Editing a minibinder against an Actinomycetota methyltransferase domain

The target was a methyltransferase domain-containing protein from Actinomycetota.

Target sequence: METDHTAVERRLLDEALRPGTIALDAGCGRTTRLRNYRDRIVRLVGIDADEEAGRANPYLDEFLPTDLDDPLPFEDASFDLVYANFVLEHLAHPDRAFTEWRRVLRPGGSLLLLTSNRASPLMAAADRLPERLRLSIKRRGAGAAERDVYPTRYLANTPRRLAQMAVAAGFEPISVECVGTLHRYGARVPGAARVLRTVERLLPVDRRSTIVAAYR

Starting binder, the initial baseline: LDELSDEELDEMILEDPPVMSFYRSEVYRIYRRSRRRGGGRSSSGRFSRADRAEIERLRRRLARLFVELLA

Predicted starting complex, target first:
Amino acid sequence: METDHTAVERRLLDEALRPGTIALDAGCGRTTRLRNYRDRIVRLVGIDADEEAGRANPYLDEFLPTDLDDPLPFEDASFDLVYANFVLEHLAHPDRAFTEWRRVLRPGGSLLLLTSNRASPLMAAADRLPERLRLSIKRRGAGAAERDVYPTRYLANTPRRLAQMAVAAGFEPISVECVGTLHRYGARVPGAARVLRTVERLLPVDRRSTIVAAYR
Amino acid sequence: LDELSDEELDEMILEDPPVMSFYRSEVYRIYRRSRRRGGGRSSSGRFSRADRAEIERLRRRLARLFVELLA
């Protein structure tokens, strides 16, 4: 079953993709939904800081291990699409990332991203989960020193801040949509998913948990 | 929980925003720690054997924690 955020993603990709598209999956990981669009994507290049994950991704034509906080290893105007699926909130320099994505995109090329919405009260609660899980892992003898963690990430993942960074980098917004995605996690308790879906639908649109955005 | 194949686990992470965000947050934390050990000049995405093992444990643990905490 297609989720609300993947339905929005599909609609925006259908509008952005043309036959012959050269696409960059920025933060490609081990798999990608761009695999479903190869009727229009003739070349799919992936970059990720995790070399083993990217090399394991069977859907890429090319993979380059790349830190997305660094300048990208591509010439200007190399791509028709840049796709960034849940990457932006983990970068130390998201403003530089927007600048680099604009640089490597051809004129008229599109940026499509999905990211957490820090303006969502439900997402703010969910953000505390990764910290609790990290602490649990350390207690079981993982051994990593907490002090080796880099400073707190820049917290710019709101629709307003995304628009500011995108415009500053030379993008125009095509679509910025916020969708509720947390209701699925109540599926084990009868009625809980319905309650969560109702709560998410009652939130102001710009406070829903996941941002799906397209820029040109 | 049944043991998940690599493909099933990768698809679960890909499709579930909080799981995806948590997974990537931890991978980036490990990556930055590894970059410091390499003197801060390396842009390589290679992990030590210990770091790879940590990431694999994280991937396998996600199904359990997802069910216990979010589902």

All structures and effects here came from computer predictions of the interface, and none was measured.

The first mutant was Leu14Val/Arg35Lys. The binder's Leu14, in helix 1, lay against target Thr31, Thr32 and Arg33, while its Arg35, in helix 2, formed salt bridges with target Asp67 and Asp70. Predicted affinity hardly moved, so the baseline stayed. Valine still reached target Thr31 and Arg33, and lysine still paired with Asp67, so similar chemistry apparently sufficed.

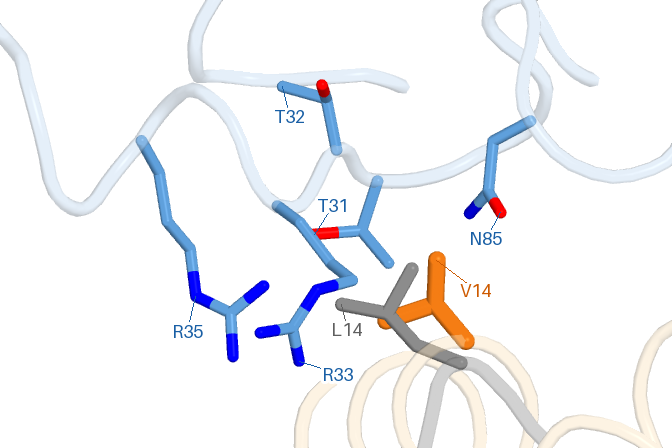
Leu14Val near target Thr31, Thr32 and Arg33, with the old side chain gray, the new one orange and target residues blue. These views use one predicted model apiece and draw its polar contacts as dashes; the description keeps to bonds found in a majority of the models.

Leu14Lys put a charge on that same target patch. It was predicted to bind more weakly and was dropped. Lysine hydrogen-bonded to the target backbone at Cys28 and Thr31 but lost Thr32 and Arg33, suggesting that a nonpolar side chain fitted better.

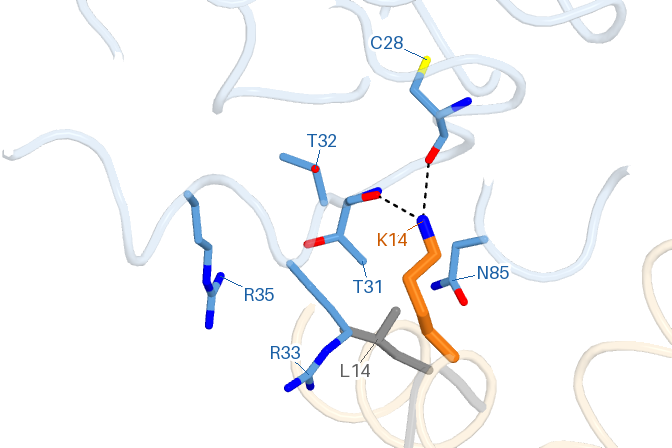
Leu14Lys near target Cys28, Thr31, Thr32 and Arg33.

Next came Glu26Leu/Tyr31Phe/Arg35His/Arg46Phe. In helix 2, Glu26 paired with target Arg134, Tyr31 touched target Ala49 and hydrogen-bonded to Asp67, and Arg35 bridged to the target aspartates. Loop residue Arg46 grazed target Glu51. The set was predicted to be harmless but was not kept. Those salt bridges and the hydrogen bond disappeared, while Phe46 settled against target Ala49 and Pro65 through Asp67, perhaps compensating.

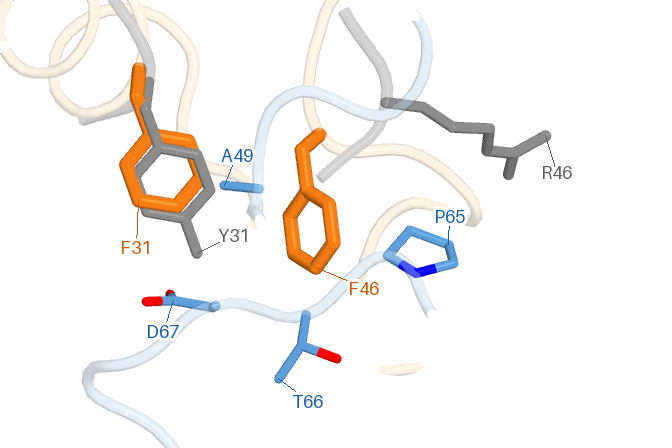
Arg46Phe and Tyr31Phe near target Ala49, Pro65, Thr66 and Asp67, with the old binder laid onto the new pose.

Asp6Glu/Arg24Ala/Tyr31Asp/Leu69Arg changed Tyr31 again, along with Asp6, which brushed target Arg30, and Leu69, which met target Leu129 and Leu133. Arg24, in helix 2, paired with target Asp48, bonded to the Gly27 backbone and rested on Phe86 and His90. Predicted affinity fell sharply, and the mutant was discarded with no reliable pose. Losing Arg24 or placing an acid beside target Asp67 could have been responsible, but neither edit was isolated.

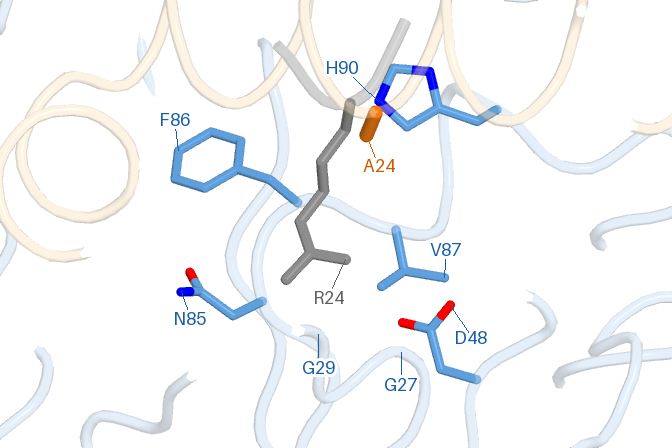
Arg24Ala near target Gly27, Asp48, Phe86 and His90.

Asp10Asn neutralized a helix 1 residue that touched target Thr31 and formed a salt bridge with Arg30. The calculation disfavored it, and Asp10 stayed. Asparagine kept both neighbors but lost the salt bridge, so the charge probably mattered.

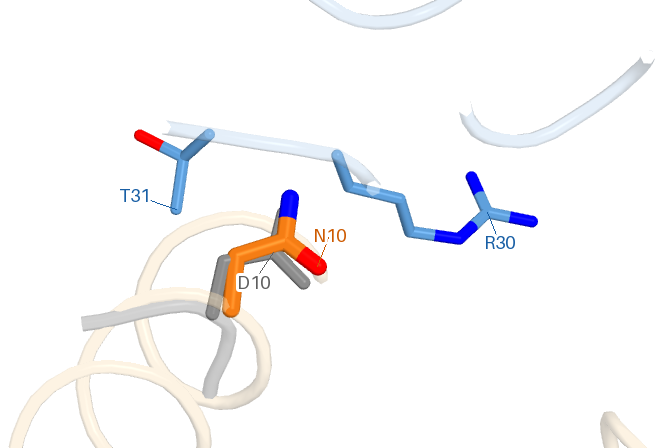
Asp10Asn beside target Arg30 and Thr31.

Glu15Asp/Arg29Ser altered the end of helix 1, where Glu15 bonded through its backbone to target Arg184, and helix 2, where Arg29 sat near target Arg134. This mutant was predicted to bind more tightly and became the baseline. Asp15 kept the backbone bond, and Ser29 only skimmed target Arg147. Relief of repulsion between the arginines was a plausible reason, although the edits were not tested separately.

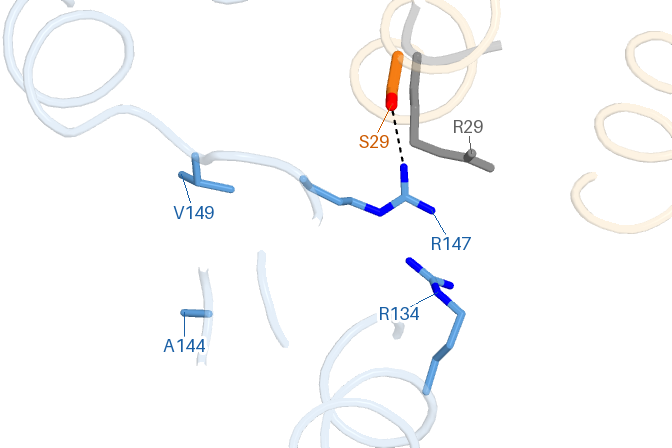
Arg29Ser near target Arg134 and Arg147.

Pro17Ile/Arg35Gln replaced the proline at the start of helix 2, nestled against target His5, Phe86 and Thr181, and the arginine facing target Asp67 and Asp70. It was expected to be a much weaker binder and was dropped. No dependable pose emerged. Since other replacements of binder Arg35 had been tolerated, suspicion fell on losing the compact, rigid proline.

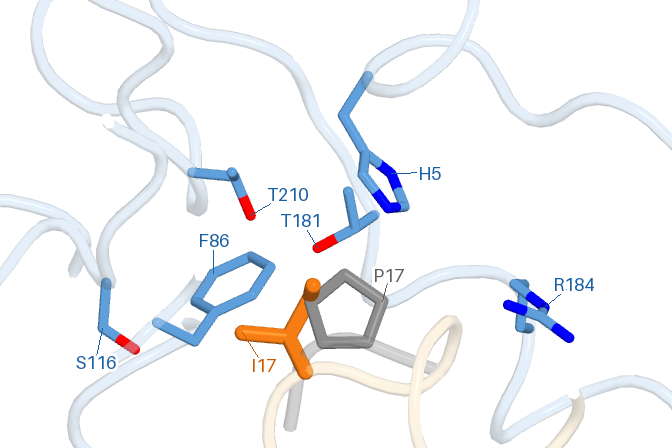
Pro17Ile near target His5, Phe86 and Thr181.

In Arg24Leu/Ser25Ala/Glu26Arg/Arg46Lys, the outgoing Arg24 had paired with target Asp48, and Glu26 with target Arg134 and Arg147. Ser25 had grazed target His90, and Arg46 had leaned on target Glu51. The calculation strongly disfavored the set, leaving the baseline unchanged. The binder could not be placed with confidence. Arg24 was again a suspect, though reversing a charge beside target arginines may also have hurt.

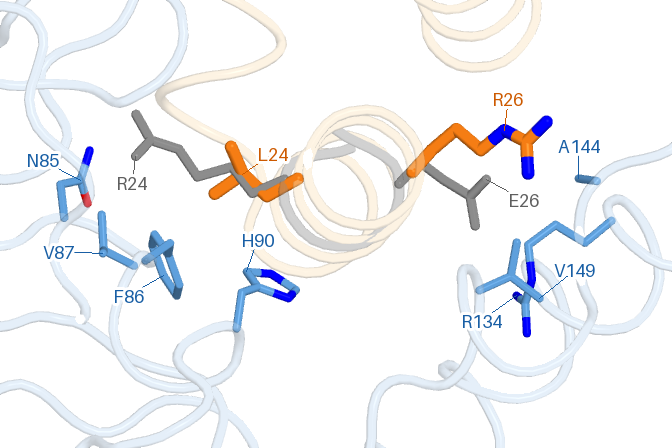
Arg24Leu and Glu26Arg near target Phe86, His90 and Arg134.

Tyr31His shrank the ring that met target Ala49 and Asp67. Predicted affinity fell, so tyrosine stayed. Histidine kept the Ala49 contact and the hydrogen bond to Asp67 but no longer packed against that aspartate, possibly because it filled the space less well.

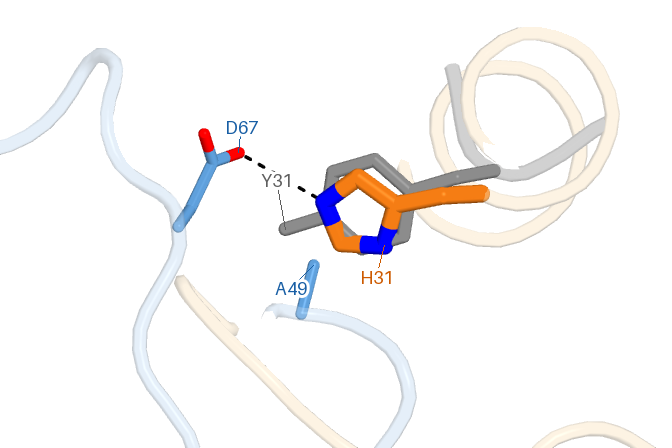
Tyr31His beside target Ala49 and Asp67.

Tyr28Phe/Gly38Ala/Ser44Leu/Val67Arg followed. Tyr28 rested on target His90, loop residue Ser44 brushed target Ala49, Glu51 and Pro65, and the other two had no steady partner. The edits were predicted to be harmless and were not carried forward. Phe28 added target Leu91, and Leu44 lay along target Pro65 through Asp67, but the extra packing brought no net gain.

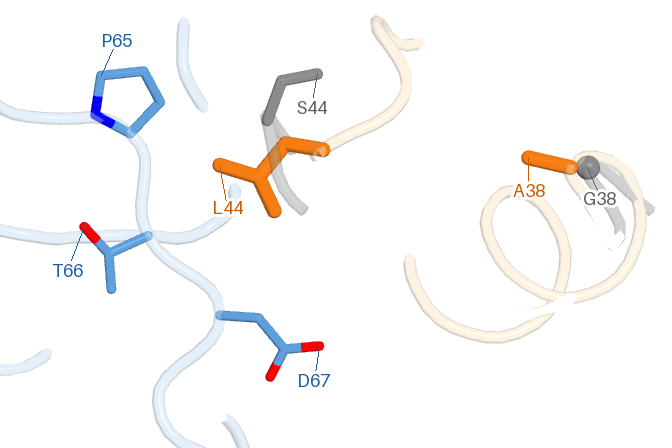
Ser44Leu and Gly38Ala with target Pro65, Thr66 and Asp67.

Leu65Tyr changed a helix 3 residue that had no steady target contact in this baseline. It was predicted to be helpful and was adopted. Tyrosine lay against target Leu133, and binder Arg61 gained a hydrogen bond to target Ser136. The larger ring probably reached this hydrophobic surface more easily.

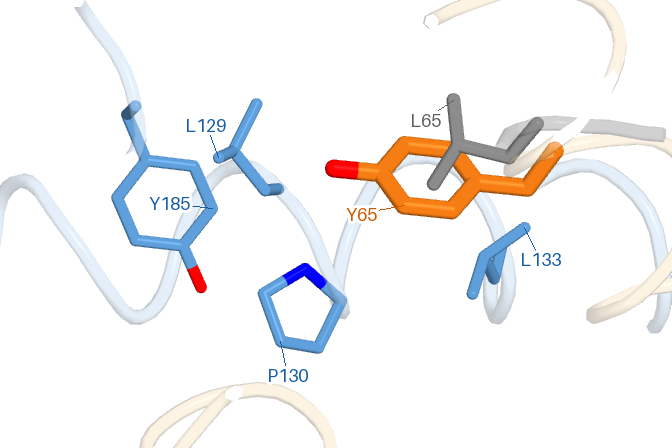
Leu65Tyr near target Leu129, Pro130, Leu133 and Tyr185.

Glu26Val/Tyr31His/Ser42Arg/Leu58Val was built on that baseline. Glu26 had paired with target Arg134, Tyr31 had met target Ala49 and Asp67, loop residue Ser42 had no steady partner, and Leu58 in helix 3 had skimmed target Ile137. Predicted affinity rose, and all four edits were kept. Val26 packed against target Tyr150 and Val58 against target Ile137, His31 retained the tyrosine's contacts, and Arg42 grazed target Asp70. Binder Arg24 also engaged target Asp48, Phe86 and Val87 more fully. The nonpolar contacts may have helped, but no edit could be credited individually, least of all Tyr31His, which had been disfavored alone.

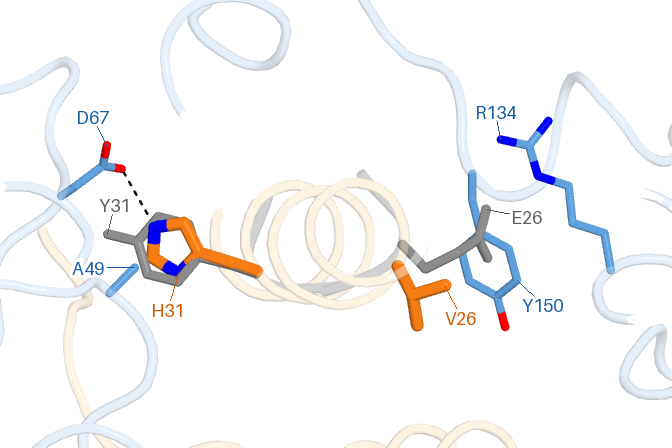
Tyr31His and Glu26Val with target Ala49, Asp67, Arg134 and Tyr150.

Glu11Gln neutralized a helix 1 residue that hydrogen-bonded to target Thr31 and paired with target Arg35. Predicted affinity was about the same, and the baseline stood. Glutamine hydrogen-bonded to that arginine, which may have substituted for the salt bridge.

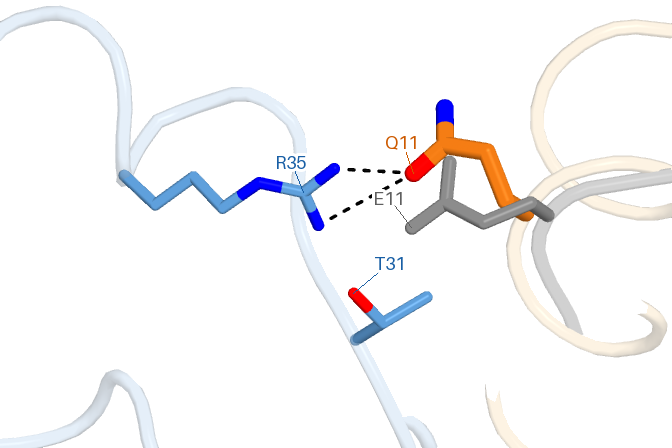
Glu11Gln beside target Thr31 and Arg35.

Asp10Asn/Pro18Ala/Tyr23Arg/Arg57Lys spanned all three helices. Asp10 had paired with target Arg30, which Tyr23 also brushed, Pro18 had rested on target Tyr185, and Arg57 had no steady partner. The mutant was predicted to bind far more weakly and was dropped. Ala18 still touched target Tyr185 and added a backbone hydrogen bond, but the other new residues made no steady contact, and binder Asp6, Glu11 and Leu14 lost polar interactions. Helix 1 seemed to have loosened, consistent with the earlier Asp10Asn result, though the other edits may have added to the loss.

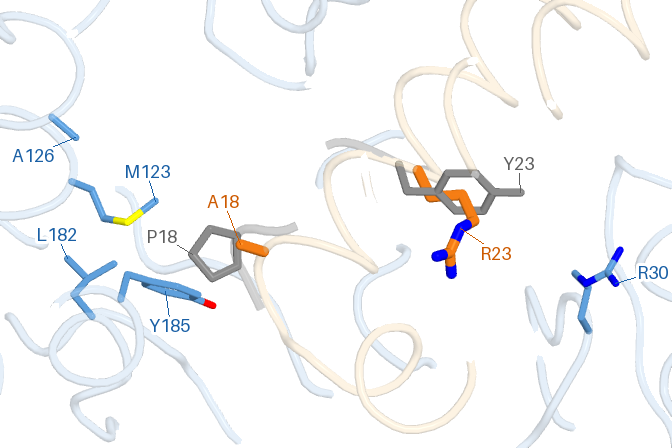
Pro18Ala and Tyr23Arg with target Arg30, Leu182 and Tyr185.

In Leu14Glu/Asp15Gln/Glu54Val/Leu69Met, the old Leu14 had touched target Thr31 and Arg33, and Asp15 had bonded to target Arg184. In helix 3, Glu54 had hydrogen-bonded to target Tyr150, and Leu69 had lain against target Arg188. The set was predicted to be harmful and was not kept. Glu14 gained a salt bridge to target Arg35 but lost Arg33, and the other three made only glancing contacts. A charge at position 14 may again have fitted poorly, though any of these losses could have contributed.

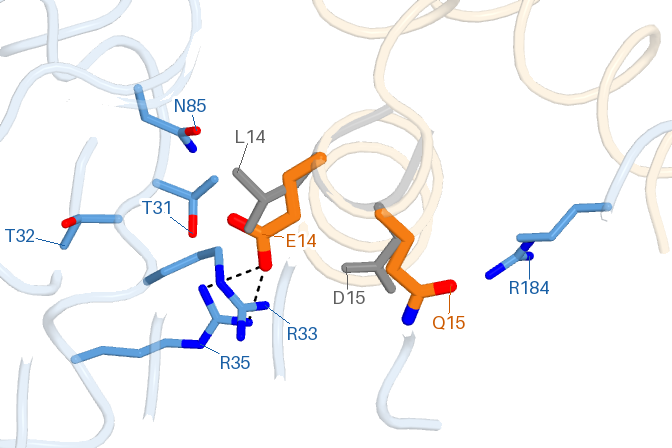
Leu14Glu and Asp15Gln near target Thr31, Arg33, Arg35 and Arg184.

The best design overall carried Glu15Asp/Glu26Val/Arg29Ser/Tyr31His/Ser42Arg/Leu58Val/Leu65Tyr. It had a confidently modelled interface and was expected to be a much stronger binder than the start.

Final sequence: LDELSDEELDEMILDDPPVMSFYRSVVYSIHRRSRRRGGGRRSSGRFSRADRAEIERVRRRLARYFVELLA

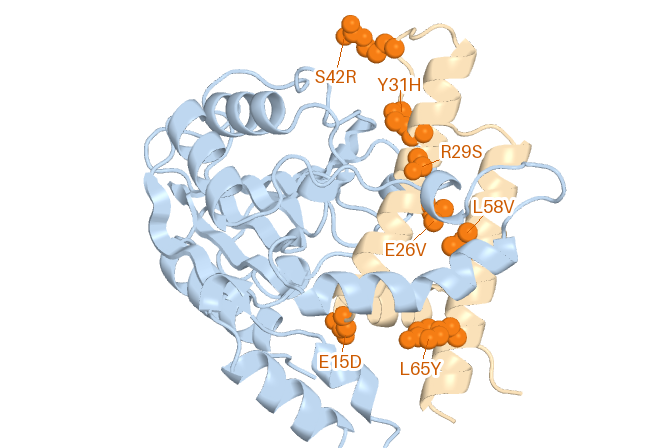
The final complex, with the target pale blue, the binder pale orange and side chains that differ from the start as orange spheres.

For this target, the predictions favored an acid at binder position 10, facing target Arg30, and a nonpolar side chain at 14, against target Thr31 and Arg33. The center of the interface appeared to rely on Pro17 against target Phe86 and on Arg24 reaching target Asp48 and nearby backbone, although both were only changed alongside other edits. Tyrosine at 65, against target Leu133, was the only edit favored on its own. Serine at 29 and valines at 26 and 58 belonged to favored combinations. Position 31 accepted aromatic rings, with histidine depending on context, while the salt bridges from binder positions 11 and 35 seemed dispensable. The calculations argued against neutralizing Asp10 or putting a charge at 14 and, less directly, against replacing Pro17 or Arg24 or placing a positive charge near target Arg134.